Side-chain swaps in a nanobody against a DUF5753 protein

The target is the DUF5753 domain-containing protein from Actinosynnema sp. ALI-1.44.

Target sequence: MVLRKRNPLHIHTLIDEAALRRIIGTRAVMVDQLDHLVEMAKMANVTIQVLPLDLCTPGPYSGTMILLSYPESDEPDSAYVESMAGGETIGDDAVVATLSNVWEDIAAAAPSPQKSIKAIKAIRGEHAGR

Starting nanobody, numbered sequentially along the chain: EVQLVESGGGLVQPGGSLRLSCAASGFPIRLFDMAWFRQAPGKEREFVAESTYKGKTNYGASVVGRFTMSRDDSKNTVYLQMNSLRAEDTAVYYCAARIPLILPGIYEYWGQGTLVTVSS

Modelled complex:
């Protein structure tokens, strides 16, 4: 982030289901991480939705995405994605323009925040049982 | 309103110490990775230190061994103890917070910064 006048009022995260299933570290670490996401989702200013493995998204980005917004303000949104190769975060003007055009459509096509929390808990259970 | 307010900056001699504080309001820091960044005039913003939501600390190579970051979730505050200060540590120091486990390198919340000047 180069220059920010105010902190965002809302954080909307679209999380790739693959990121919830890939084991980084141990299964116990994954369980702890997924429990943390469920707790984070209880915050009023954070919205978490899961992008199912079979969801087709418009545009060149298909991984985890974040939109930082300022509802009821003139402050422009900021948007970020993980690169197609992974391990990098991209948030330049082209990314913002692309995601701003399609964000509502992607969010509407993804499971609701409530269904997404259920999905996270289910995946958490799979890690805990193995 | 989310705010991060840094304090404790000032003028200090080389070899001296300062302790920075960052008080957060509007969100619980226990759910976030917290970090310190700095920016010297005419330079890019540089990572200084991070305390993950689980309490693990990581440091930038230029400050390892001299700076110690800590957090107090009950006071919603993080700290940066800076020892053995050098002229190159002169910068505006920023507190930042990010949602862990989502995207690397993206910090959603930032403070306004506090100036540290290391000069004889």
């Amino acid at each position: 982030m180069v220059l920010r006048k105010r902190n965002p009022l809302h954080i909307h995260t679209l999380i790739d289901e693959a990121a919830l299933r890939r084991i980084i570290g141990t299964r116990a670490v994954m369980v702890d991480q997924l429990d943390h996401l469920v707790e984070m989702a209880k915050m009023a200013n954070v919205t978490i939705q899961v992008l199912p493995l079979d969801l087709c998204t418009p545009g060149p980005y298909s991984g985890t995405m974040i939109l930082l917004s300022y509802p009821e303000s003139d402050e422009p949104d900021s948007a970020y994605v993980e690169s197609m190769a992974g391990g990098e975060t991209i948030g330049d003007d082209a990314v913002v323009a692309t995601l701003s055009n399609v964000w509502e459509d992607i969010a509407a096509a993804a499971p609701s925040p409530q269904k997404s929390i259920k999905a996270i808990k289910a995946i958490r259970g799979e890690h805990a049982g193995r | 309103e989310v705010q991060l307010v840094e304090s404790g900056g000032g003028l200090v001699q080389p070899g001296g110490s300062l302790r920075l504080s960052c008080a957060a309001s509007g969100f619980p820091i226990r759910l976030f990775d917290m970090a310190w960044f700095r920016q010297a005039p005419g330079k890019e913003r540089e990572f200084v230190a991070e305390s993950t939501y689980k309490g693990k600390t990581n440091y930038g190579a230029s400050v390892v061994g001299r700076f110690t970051m800590s957090r107090d979730d009950s006071k919603n505050t993080v700290y940066l103890q800076m020892n053995s200060l050098r002229a190159e540590d002169t910068a505006v120091y920023y507190c930042a917070a990010r949602i862990p486990l989502i995207l690397p390198g993206i910090y959603e919340y930032w403070g306004q910064g506090t100036l540290v000047t290391v000069s004889s």

All structures and binding effects described here are computed estimates, and none has been tested by experiment.

The first design, L31K in CDR1, gives a large predicted loss. Binder Leu31 lies against target His36, Glu39, Met40 and Met43, with a backbone hydrogen bond to His36. With lysine the complex cannot be modeled confidently, perhaps because a charge suits this partly nonpolar helical surface poorly.

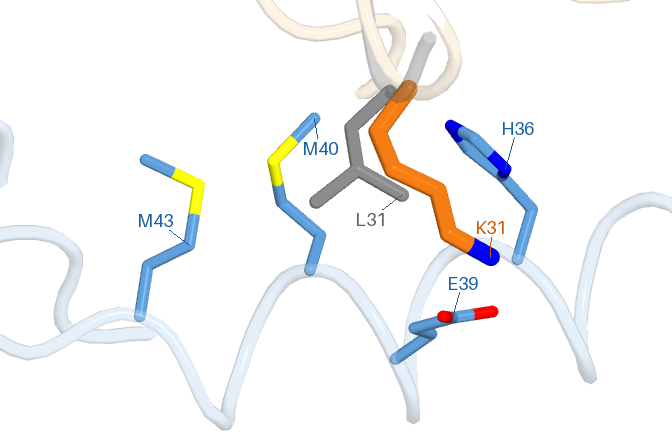
L31K is overlaid on the earlier pose, with the old side chain gray, the new one orange and target His36, Glu39, Met40 and Met43 blue. Throughout, dashed lines are the polar contacts of just the one model drawn; the text follows the consensus of the predictions, so the two can differ.

Predicted affinity falls sharply with R30H+I102Y. In the current lead, Arg30 of CDR1 forms a salt bridge with target Glu39, and Ile102 of CDR3 sits against target Thr13, Ile15 and Ile66. The variant has no reliable placement, and the lost ion pair and the bulkier ring cannot be separated as causes.

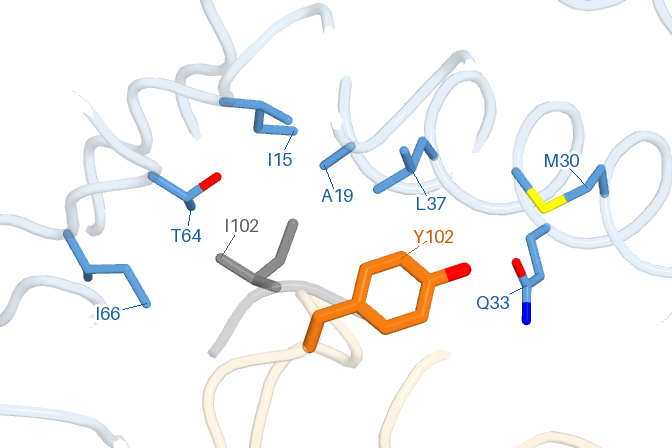
I102Y is overlaid on the earlier pose near target Ile15, Gln33, Leu37 and Ile66.

F32Y in CDR1 is expected to reduce affinity greatly. Binder Phe32 rests on target Met40 and Met43, and adding a hydroxyl leaves the binding mode unresolved. A polar tip may be hard to accommodate beside the methionines.

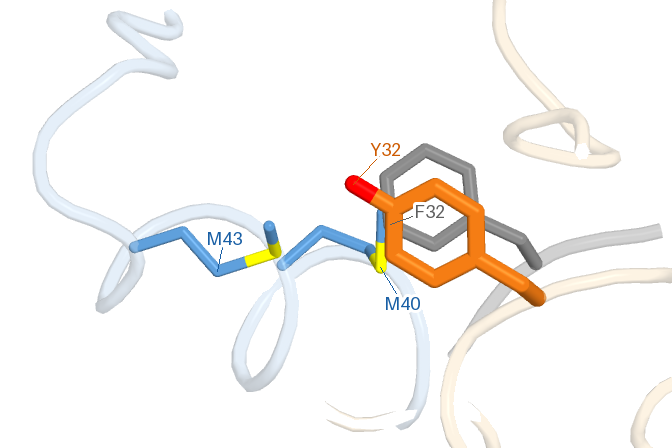
F32Y is shown with target Met40 and Met43.

L31D+Y109V is predicted to be very harmful. It puts a charge at binder position 31 and removes the CDR3 tyrosine that touches target Asn7, Pro8 and Ile11 and hydrogen-bonds to Asn45. No dependable complex emerges, and either swap could be responsible.

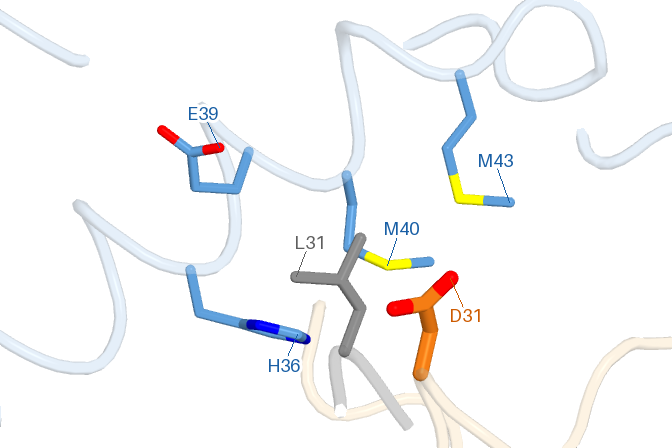
L31D is shown with target His36, Glu39, Met40 and Met43.

P104T in CDR3 brings a large predicted loss. The backbone of binder Pro104 hydrogen-bonds to target Thr89, whereas the threonine variant cannot be placed with confidence. The rigid proline ring may hold the loop in a suitable shape.

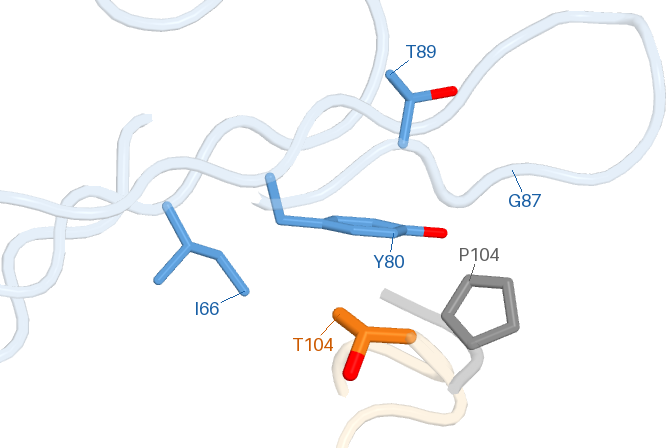
P104T is shown with target Ile66, Tyr80, Gly87 and Thr89.

With I99Y in CDR3, predicted affinity rises, and this design becomes the current lead. Binder Ile99 touches target Ile11 and Met40; tyrosine keeps the Ile11 contact and adds a hydrogen bond to target Asn45. Its ring plausibly suits the nonpolar patch while reaching a polar partner at the edge. The pose also shifts: binder Leu101 gains target His36 and Leu37, and framework Arg45 reaches target Met1, while binder Val2, Pro28 and Leu31 lose target Asn7, Met43 and Met40, respectively.

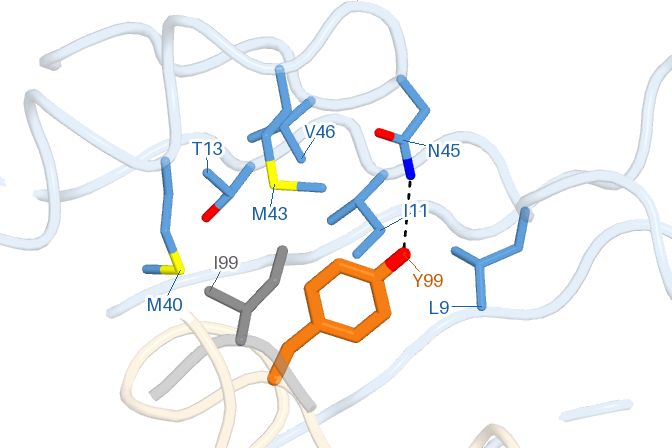
I99Y is shown with target Leu9, Ile11, Met40, Met43, Asn45 and Val46.

I102V+E108H, both in CDR3, yields a predicted gain and is carried forward. In the shifted pose, binder Ile102 contacts target Ile11, Met40 and Val46; the smaller valine contacts Met40 and Ile48 and makes a backbone hydrogen bond to Thr13. At binder position 108, histidine stays against target Leu9, exchanges glutamate's hydrogen bond to Tyr70 for packing, and adds a backbone hydrogen bond to Arg6. Binder Tyr99 also gains target Leu9 and Val46, and Pro104 recovers its bond to target Thr89. The loop may seat more closely, though neither swap can be credited alone.

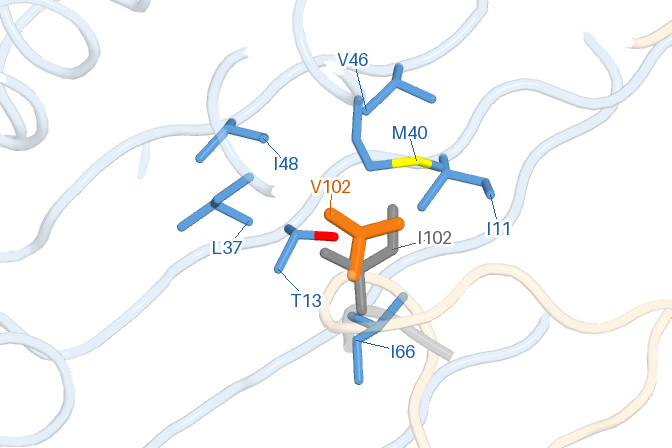
I102V is shown with target Ile11, Thr13, Met40, Val46 and Ile48.

V102M is expected to reduce affinity substantially. Methionine touches target Ile11, Leu37, Met40 and Val46 but lacks valine's Thr13 bond and Ile48 contact. Although CDR1 gains contacts on the target helix, binder Tyr99 loses target Met43 and Val46, and the Pro104 bond breaks. The longer side chain probably displaces the loop.

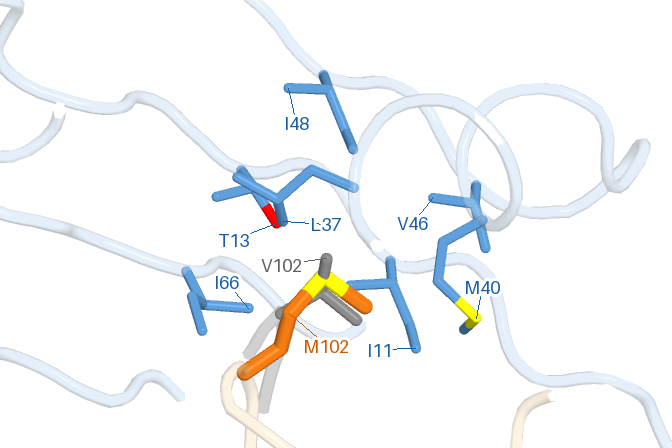
V102M is shown with target Ile11, Thr13, Leu37, Met40, Val46 and Ile48.

K54S in CDR2 is predicted to be helpful and joins the current lead. Binder Lys54, initially paired with target Asp32, by now only grazes Val29, Asp32 and Gln33, and serine makes no consistent contact. The contacts do not explain the gain.

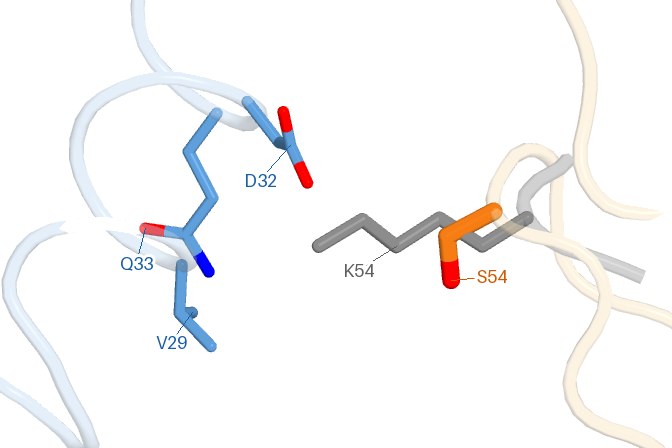
K54S is shown with target Val29, Asp32 and Gln33.

Predicted affinity falls steeply with R30K. Binder Arg30 now just brushes target His36 and Glu39, and lysine brushes only His36. That difference seems too small to account for the result, which may be indirect: binder Tyr99 loses target Leu9, and Pro104 loses target Glu82 and Thr89.

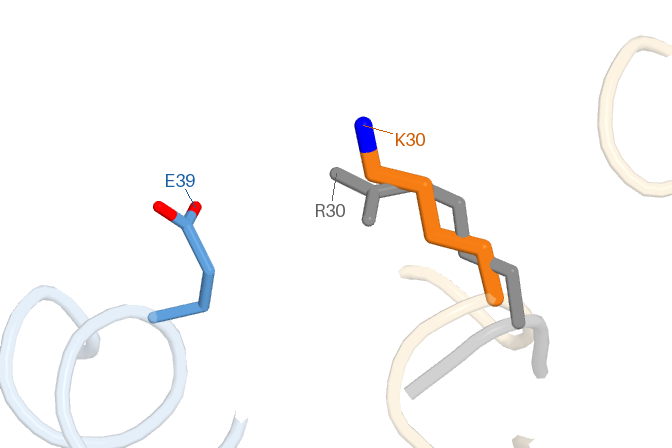
R30K is shown with target Glu39.

L103A+H108R in CDR3 gives a predicted loss. Binder Leu103 covers target Ile66 and Leu68, whereas alanine touches Ile11 instead. Arginine lacks histidine's hydrogen bond to target Arg6 and only skims Leu9 and Leu68. Binder Tyr99 and Pro104 also lose contacts, although Arg30 regains its salt bridge. Poorer coverage of the nonpolar strand and the missing hydrogen bond are both plausible causes.

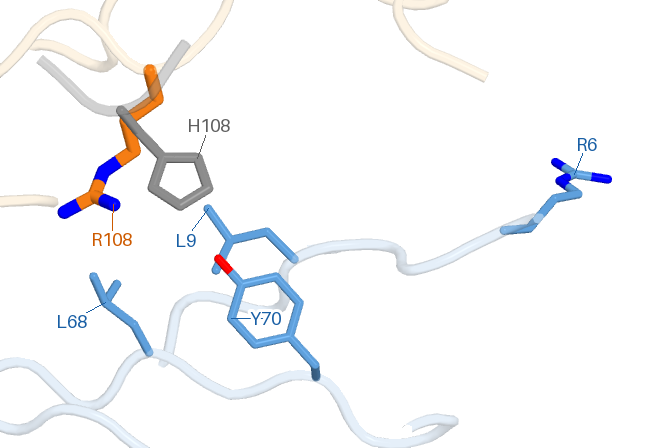
H108R is shown with target Arg6, Leu9, Leu68 and Tyr70.

L101F in CDR3 is predicted to be strongly harmful. Binder Leu101 fits against target Gln33, His36 and Leu37, while phenylalanine retains only Leu37. Binder Pro100 loses target Met40, and Pro104 loses target Glu82 and Thr89, suggesting that the flat, larger ring fits the helix poorly and moves the loop.

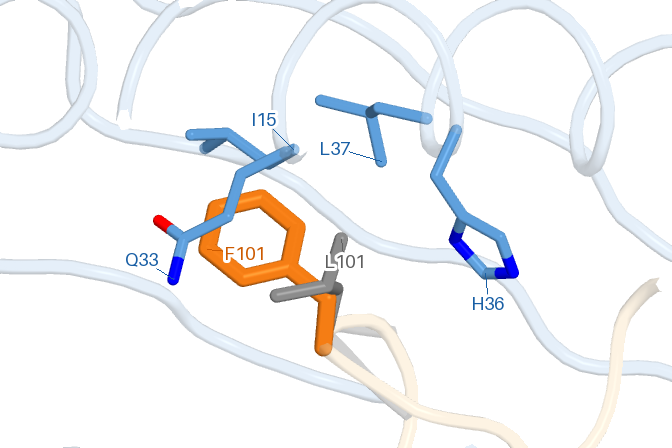
L101F is shown with target Ile15, Gln33, His36 and Leu37.

Y109I produces a large predicted loss. In the current lead, binder Tyr109 makes only marginal contact with target Leu9, yet isoleucine leaves no trustworthy model of the complex. Target contacts do not explain this; the tyrosine might support the base of CDR3.

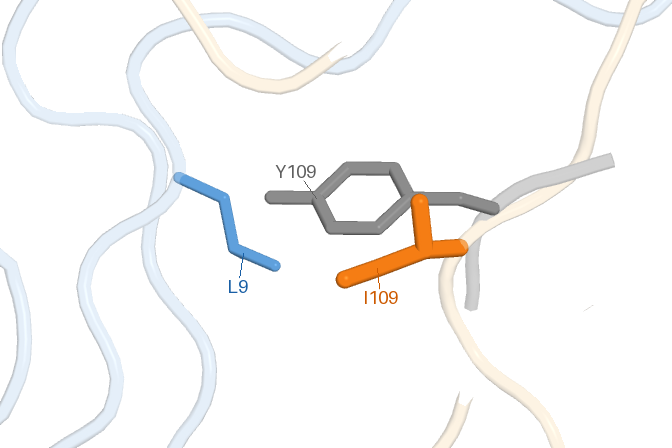
Y109I is shown with target Leu9.

With F32Y+Y99F, predicted affinity falls markedly. Binder Phe32 touches target Met43, while Tyr99 lies among target Leu9, Ile11, Met40, Met43 and Val46 and hydrogen-bonds to Asn45. The variant finds no convincing pose. Removing the Tyr99 hydroxyl may contribute, but F32Y alone is already very unfavorable in the starting design, so the hydroxyl's value remains uncertain.

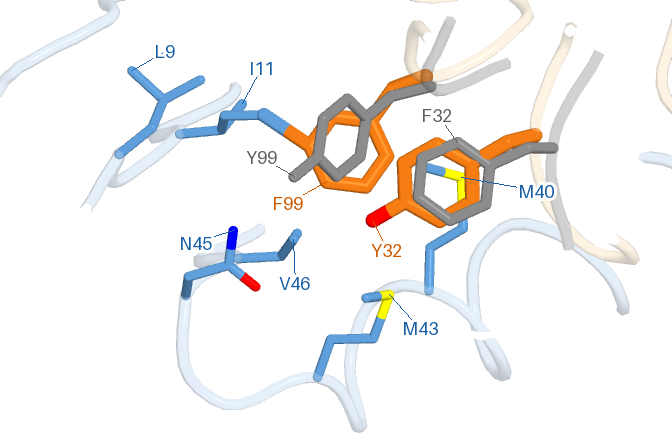
F32Y+Y99F is shown with target Leu9, Ile11, Met40, Met43, Asn45 and Val46.

V102L is expected to reduce affinity. Leucine keeps valine's contacts with target Met40 and Val46, but loses Ile48 and touches Thr13 without the backbone hydrogen bond. Binder Pro104 and Ile106 both lose target Thr89, although the Arg30 salt bridge returns. As with methionine, extra bulk appears to keep the loop from settling against the strand.

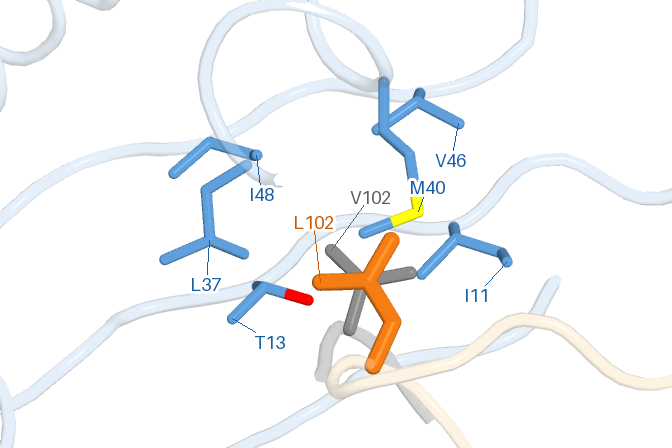
V102L is shown with target Thr13, Met40, Val46 and Ile48.

The best design overall is I99Y+I102V+E108H+K54S. It represents a large predicted gain over the start, and its interface is modeled with moderate confidence.

Final sequence: EVQLVESGGGLVQPGGSLRLSCAASGFPIRLFDMAWFRQAPGKEREFVAESTYSGKTNYGASVVGRFTMSRDDSKNTVYLQMNSLRAEDTAVYYCAARYPLVLPGIYHYWGQGTLVTVSS

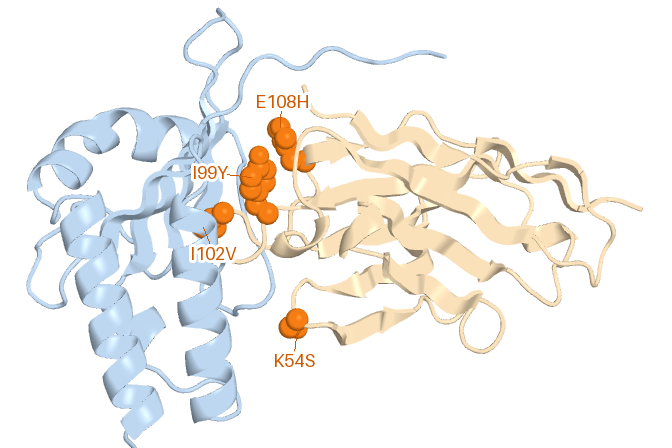
The final complex is shown with the target pale blue, the binder pale orange and the side chains changed from the start as orange spheres.

Against this target, the predictions favor a mostly nonpolar CDR3 fitted to the Gln33 to Met40 helical face and the adjoining strands. They favor tyrosine at binder position 99, covering the patch around target Ile11 and bonding to Asn45, and leucine at 101 against the helix. Position 102 does best with a compact valine that permits the backbone bond to target Thr13, and 104 with proline beside target Thr89. Binder Leu103 on target Ile66 and Leu68, and binder His108 beside target Arg6 and Leu9, also appear favorable, though only paired swaps test them.

Around this core, the predictions favor retaining binder Arg30, Leu31, Phe32 and Tyr109, with serine over lysine at 54. They disfavor a charge at 31, a hydroxyl on the ring at 32, phenylalanine at 101 and longer side chains at 102. Added CDR1 contacts, even a salt bridge, do not appear to compensate for loosening CDR3.